Editing a minibinder against a DUF503 protein

The starting design is a 63-residue, three-helix minibinder that lays its second helix across the beta sheet of a DUF503 domain-containing protein from a Synergistaceae bacterium. The structures, and every effect on binding, come from computer predictions of the interface rather than from measurements.

Target sequence: MLRNRGGETTFQLGGVPCYFGILLAELEIPWSRSLKDRRMVVRSLLEKLRKGANVTASDLGPDGAWAMVCLAVATAANDIGQVKSVLDRAEDFLDREAESLDFEMLATRRKVGSYDEFSNREN

Starting binder: MEEEFRRRIRKAAEKAKRDFEEALRRAEEGGPSPEEIQRALAHLAMYFALRELEKDEDFSEVR

Computed backbone of the complex, before any changes:
Amino acid sequence: MLRNRGGETTFQLGGVPCYFGILLAELEIPWSRSLKDRRMVVRSLLEKLRKGANVTASDLGPDGAWAMVCLAVATAANDIGQVKSVLDRAEDFLDREAESLDFEMLATRRKVGSYDEFSNREN
Amino acid sequence: MEEEFRRRIRKAAEKAKRDFEEALRRAEEGGPSPEEIQRALAHLAMYFALRELEKDEDFSEVR
Repeated sequence: MLRNRGGETTFQLGGVPCYFGILLAELEIPWSRSLKDRRMVVRSLLEKLRKGANVTASDLGPDGAWAMVCLAVATAANDIGQVKSVLDRAEDFLDREAESLDFEMLATRRKVGSYDEFSNREN
Repeated sequence: MEEEFRRRIRKAAEKAKRDFEEALRRAEEGGPSPEEIQRALAHLAMYFALRELEKDEDFSEVR
């Protein structure tokens, strides 16, 4: 059962811990020759990544590099296995889109933990 | 160029916080739905994760 309004209680879903996960992905678009080309690929990826209700995604740049993109994908759930599964599916999606949109996945990194670990970690 | 990348991360974190607040407001106005709550929590996860990355913690530039 989810706690409604009050802000501070929304992070404890019915007394069950909330888990967060983030995936960072670095990719390269070797055919990109402009910021317009980069924007086209990134917009498509972000829209598709964001289709899940429990997923959000962000473009971290770098700005000015037409062929390089760093993306962040974040998710939350009350089951750590579901958090890991969502990040796995996001990475699989990016791997498949790499073939379709002709980009390369250069590196990925992820972190998964409880809300307490994310929110209380060194302030 | 680490300075510019850190600035970009900070901007993204601030946007994630605003997105969280907006999503929470919508859930309160229309009554909470599972989808709206899950999206709000995803924005919050992004905010906390990007704040940690901004501080040059374990989320250094991916390889």

Along helix 2, the binder's A42 and M46 face the target strand around T56, while A45, F48, A49 and L53 cover a hydrophobic patch including target F20, I22, L24 and F118. Helix 1 reaches target L60, and helix 3 lies near target R109. Each variant is made from the best design so far, called the template, and edits always name binder residues.

Taken on its own, E35H is predicted to be binding-neutral. Histidine rests against target A53 just as glutamate does, suggesting that this spot early in helix 2 has no particular need for a negative charge. The template keeps E35.

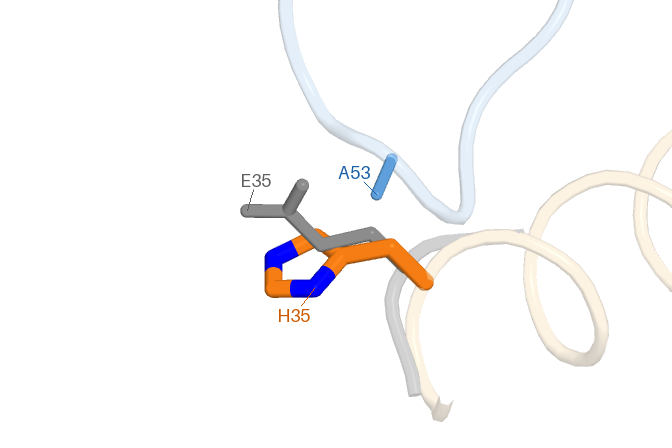
E35H beside target A53, with the old side chain in gray, the new one in orange and the target in blue. Here and below, any dashes link polar atoms that lie close in one sampled model; a bond that most other predictions lack is treated as absent in the text.

For the A12L/F48Y variant, predicted binding probably persists unchanged. In helix 1, leucine settles against target L60, which alanine only grazes. Tyrosine at 48 keeps target Y115, F118 and S119 but trades F20 for E122. The rearrangement brings no evident benefit, and neither edit is kept.

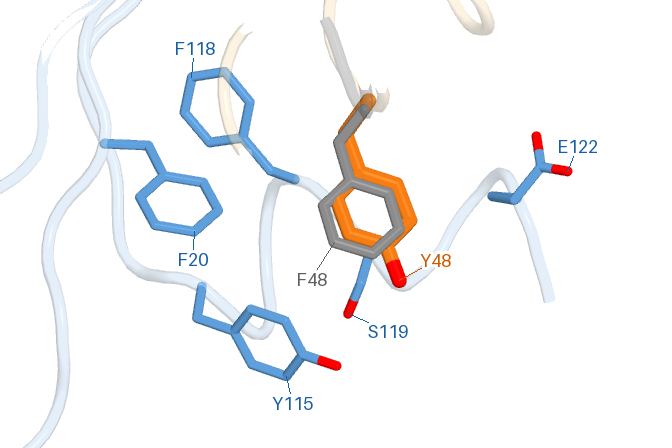
F48Y among target F20, Y115, F118, S119 and E122.

For the E52D variant, we'd expect binding to be stronger than the template's. The shorter acid still lies against target R121 but loses the salt bridges to it and to K111, while binder R51 gains a hydrogen bond to the backbone of target F118. That bond may help, though the contacts do not clearly explain the gain. E52D is carried forward.

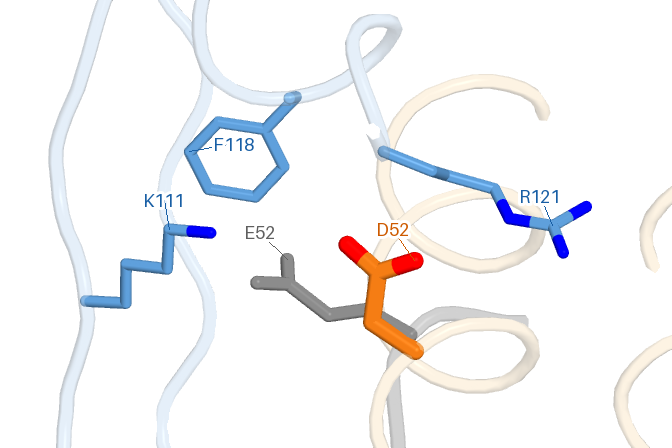
E52D with target K111, F118 and R121.

Taken together, A42N/F48L is predicted to favor binding. Asparagine keeps alanine's contacts with target V55 and T56 and adds hydrogen bonds to target N54 and the backbone of A76. Leucine at 48 stays on target F20 and Y115, covering less of the target's helix than phenylalanine. An amide finding polar partners is a plausible source of the gain, but neither edit is tested alone. Both join the template.

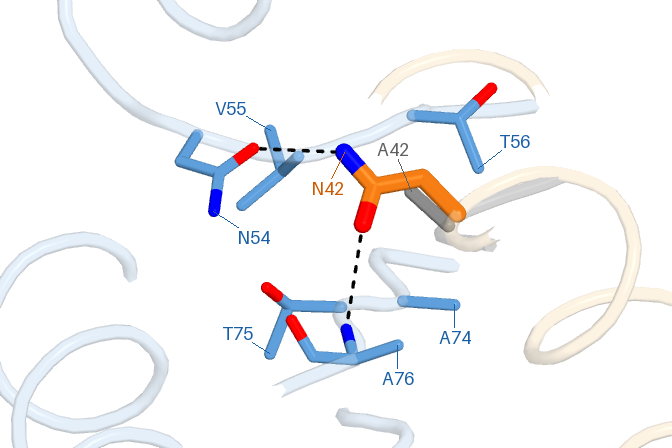
A42N with target N54, V55, T56 and A76.

For the F59R variant, modelled binding probably stays as it is. The helix 3 phenylalanine lies against target L24 and R109, whereas arginine finds no lasting partner, and binder V62 also leaves R109. These contacts seem dispensable here. The template keeps F59.

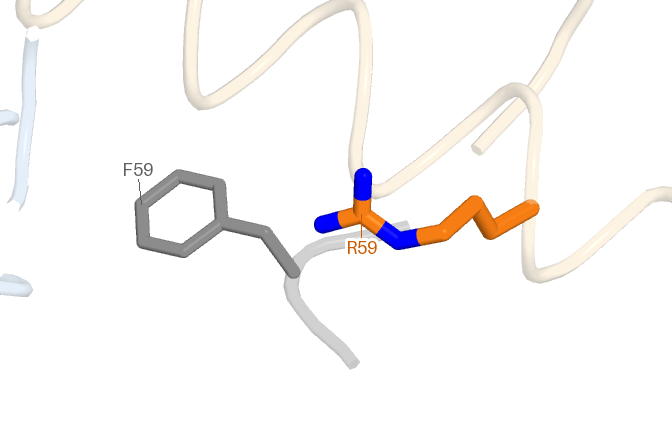
F59R, with the old binder laid onto the new pose and no target residue near enough to draw.

With K55G, we'd expect binding on par with the template's. This lysine, late in helix 2, only brushes target R121, so removing it probably costs little. Elsewhere, binder L41 shifts from target F11 to L13. The edit is not kept.

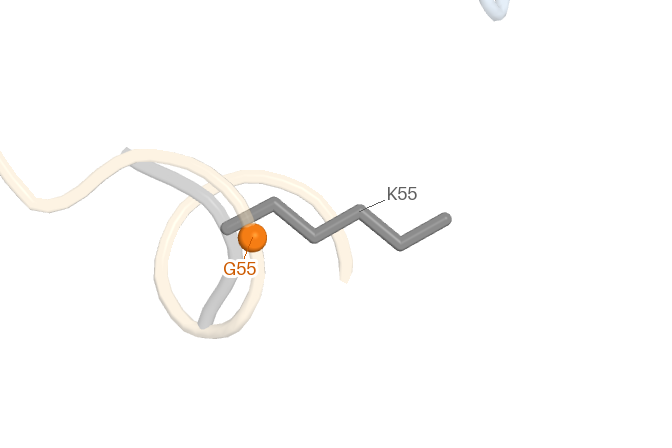
K55G, with no target residue near enough to draw.

As a set, A45F/L50Y/D52E is predicted to disfavor binding strongly. In the template, A45 sits against target F20 and L50 against target I22, while D52 now forms salt bridges with target K111 and R121. The variant cannot be placed reliably, so its contacts are unknown. Two new aromatic rings may crowd the helix off the sheet, and the earlier helpful edit at 52 is also undone. The template stands.

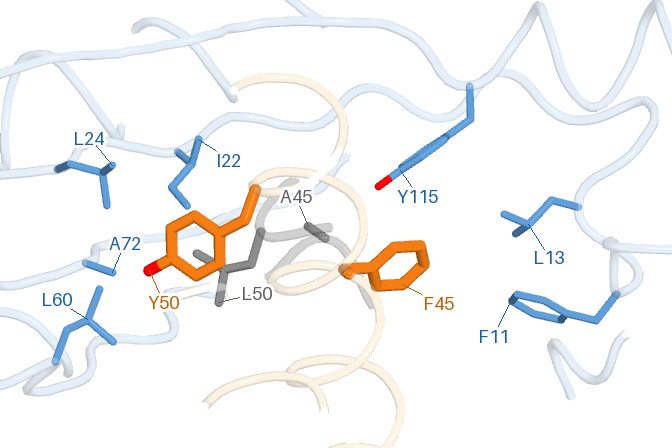
A45F and L50Y with target F11, L13, I22, L24, L60, A72 and Y115.

For the R63M variant, predicted binding probably holds level. The binder's terminal arginine hardly reaches target E26, while methionine lies against target R109. That added contact at the end of the chain seems insufficient by itself, and the template keeps R63.

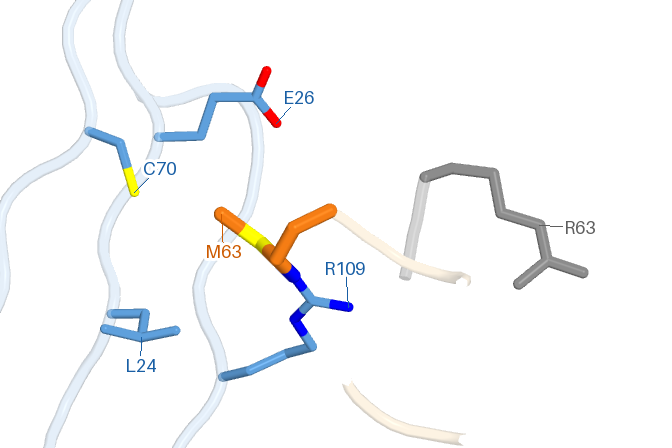
R63M near target L24, E26, C70 and R109, with the old binder laid onto the new pose.

For R8M/F59G/R63K, we'd expect binding comparable to the template's. Methionine at 8 loses arginine's hydrogen bond to the backbone of target L60 but lies along L60, G61 and P62. Binder residues 59 and 63 make no lasting contact. New salt bridges, from binder K11 to target D63 and binder D56 to target R121, may offset the losses. None of these edits is kept.

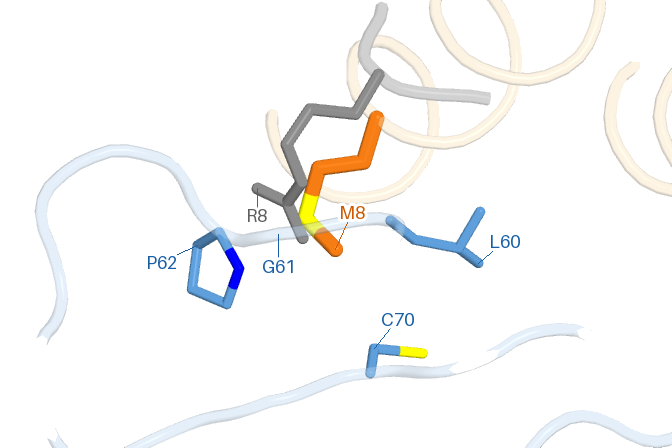
R8M with target L60, G61, P62 and C70.

Taken on its own, R8F is predicted to disfavor binding. The ring touches target L60, P62 and D63 but cannot make arginine's hydrogen bond to the L60 backbone. The methionine variant also lacks that bond, so a rigid ring may fit this edge less well, or the earlier variant's new salt bridges may have masked the cost. R8 stays.

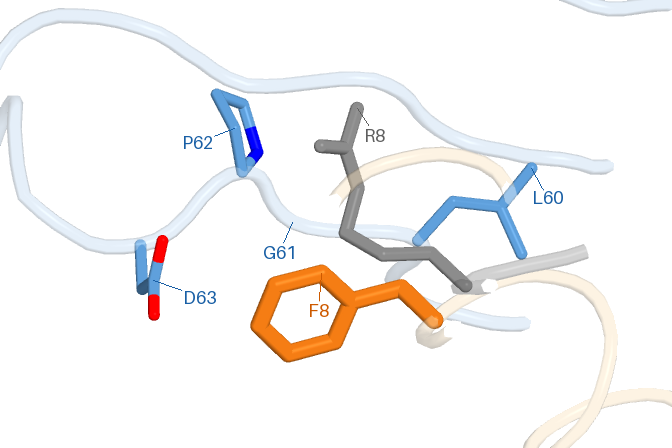
R8F with target L60, G61, P62 and D63.

For the I37L/N42D variant, modelled binding probably deteriorates sharply. Leucine at 37 loses isoleucine's contact with target L2. Aspartate at 42 keeps target T56 and the bond to the A76 backbone but loses V55 and the bond to N54, and binder Q38 also leaves N54. A charge may be poorly accommodated where a neutral amide fits, although either edit could be responsible. Both are dropped.

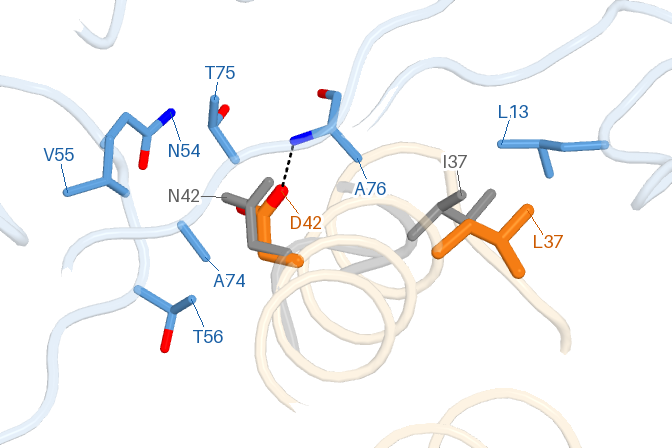
N42D and I37L with target L13, N54, V55, T56 and A76.

For Q38L/M46F/L50V, we'd expect binding to be far weaker than the template's. Beforehand, Q38 hydrogen-bonds to the backbone of target A76, M46 spreads over target T56, A57 and A72 to A74, and L50 meets target I22. No dependable pose emerges for the variant. Losing an amide, stiffening a flexible side chain and shortening a leucine could each spoil the fit. The template is unchanged.

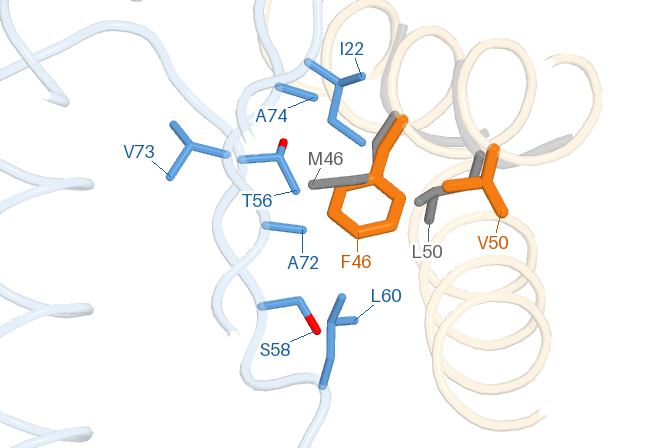
M46F and L50V with target I22, T56, S58, L60 and A72 to A74.

In combination, R8F/F20Y/A45S is predicted to disfavor binding heavily. Position 8 again loses its hydrogen bond, and binder position 20 has no steady contact in either form. Serine at 45 hydrogen-bonds to target Y115 and the backbone of T75, but binder residues 44, 45 and 48 all lose the target's F20. The polar bonds may be poor compensation for that hydrophobic packing, on top of the cost of R8F. Nothing is carried forward.

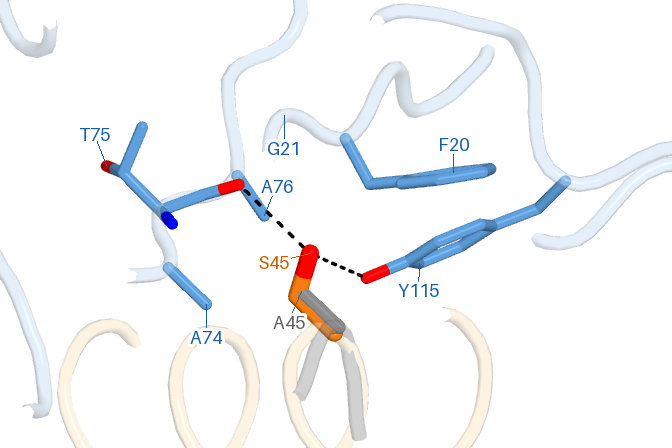
A45S with target F20, T75 and Y115.

For the M46V/L48S variant, predicted binding probably falls steeply. The template's M46 spans the target strands bearing T56 and A72, and its L48 covers target F20 and Y115. The variant's placement is too uncertain to read, but a short, branched valine and a small, polar serine would plausibly leave both patches poorly covered. Neither is kept.

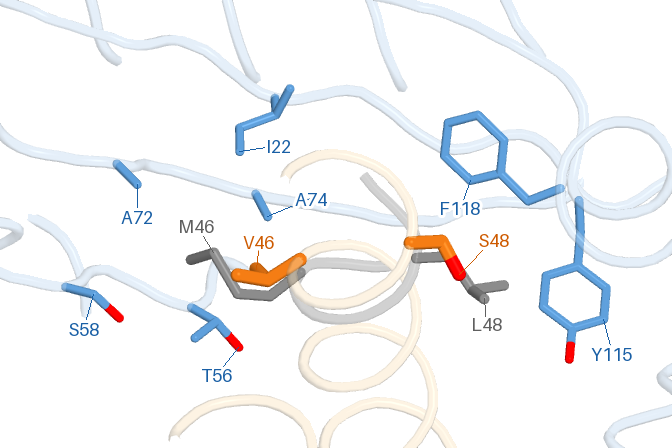
M46V and L48S with target I22, T56, A72, A74, Y115 and F118.

With L50A, we'd expect much weaker binding than the template's. Leucine presses against target I22, which alanine scarcely reaches. Although binder A45 picks up target T75, binder R8 loses its bond to target L60 and V62 leaves target R109. This single edit suggests that hydrophobic bulk at 50 helps seat the whole binder, and L50 stays.

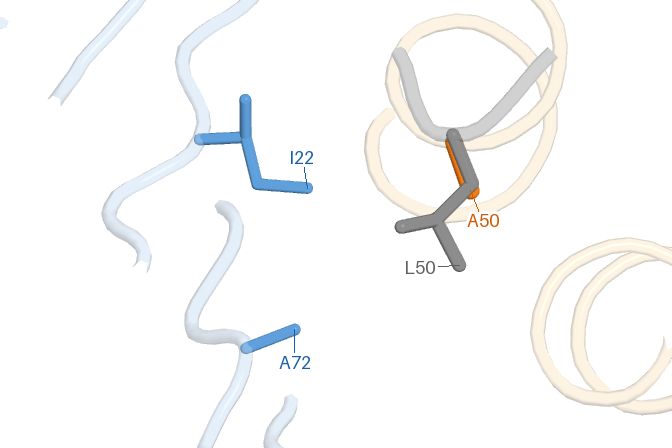
L50A with target I22 and A72.

Taken together, L53I/S60L/R63M is predicted to favor binding. Residue 53 moves from target L24 to I22, while methionine at 63 reaches target L24 and R109. Binder position 60 has no lasting contact before or after. Binder F59 gains target K111, and D52 no longer lies against target R121. Fuller hydrophobic coverage of the sheet may explain the gain, and since R63M alone looks neutral, it likely needs at least one of the other edits. All three join the template.

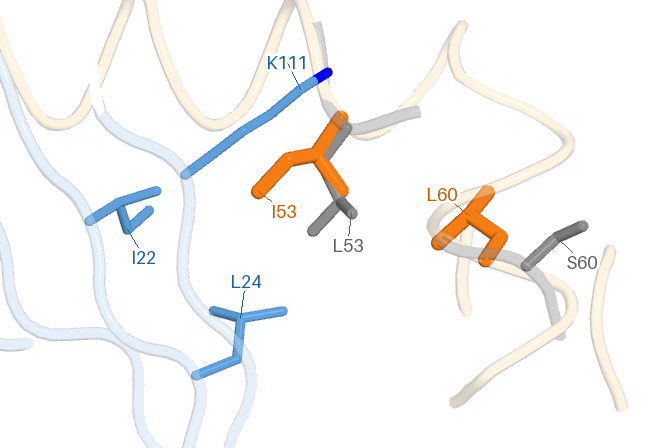
L53I and S60L with target I22, L24 and K111.

For the F5L/R8V variant, modelled binding probably deteriorates. Leucine at 5 loses phenylalanine's contacts with target L60 and C70. Valine at 8 touches target L60 but gives up the backbone hydrogen bond, along with G61 and P62. The shorter side chains seem to loosen helix 1's hold, and neither is kept.

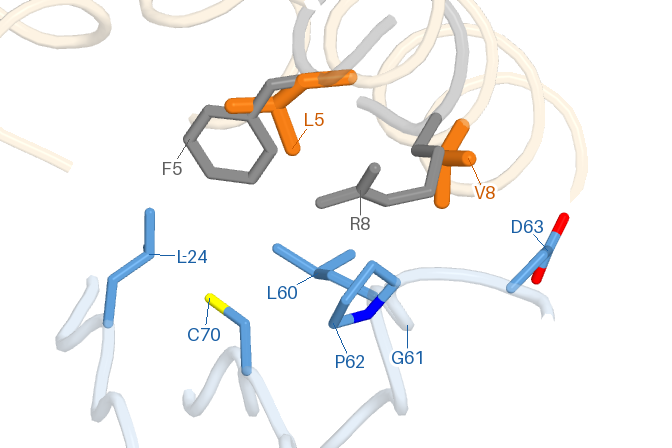
R8V and F5L with target L60, G61, P62 and C70.

For the E61A variant, we'd expect binding on par with the template's. Neither side chain at this helix 3 position steadily touches the target, and binder L41's loss of target L2 has no apparent cost. The template keeps E61.

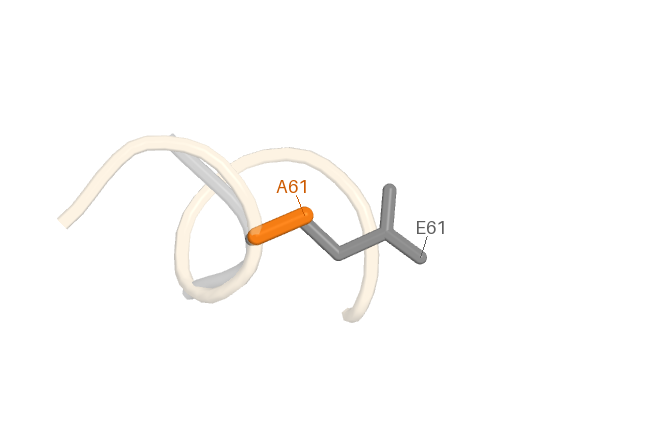
E61A, with no target residue near enough to draw.

The best design overall carries A42N/F48L/E52D/L53I/S60L/R63M. Its interface is confidently modelled, and it is predicted to bind far better than the starting design.

Final binder: MEEEFRRRIRKAAEKAKRDFEEALRRAEEGGPSPEEIQRALNHLAMYLALRDIEKDEDFLEVM

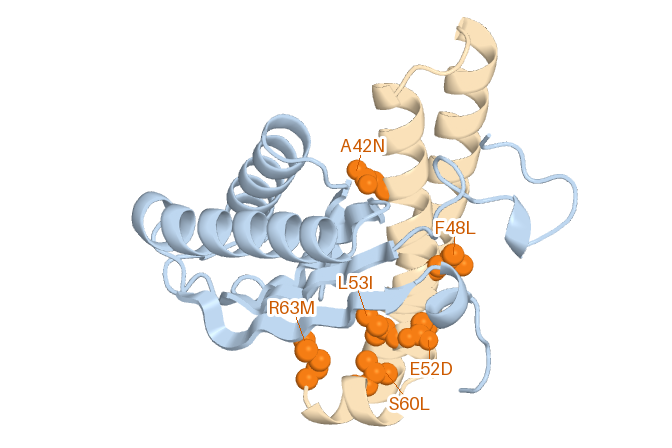
The final complex, with the target in pale blue, the binder in pale orange and side chains that differ from the start as orange spheres.

The predictions favor a binder whose second helix fits a hydrophobic face closely to the target's sheet. The clearest case is leucine at 50, against target I22. Combined edits also point to a small alanine at 45, a flexible methionine at 46 and hydrophobic residues at 48 and 53, with methionine at 63 extending the coverage. Around that core, they favor neutral amides at 38 and 42 for target N54 and A76, aspartate at 52 near target K111, and phenylalanine at 5 and arginine at 8 by target L60. Binder positions 35, 55, 59 and 61 tolerate the replacements tried.

The predictions argue against trimming 50 to alanine or placing phenylalanine at 8. Less certainly, because these edits come in groups, they also disfavor bulky or polar residues at 45, aromatic or beta-branched ones at 46 and 50, serine at 48 and a negative charge at 42.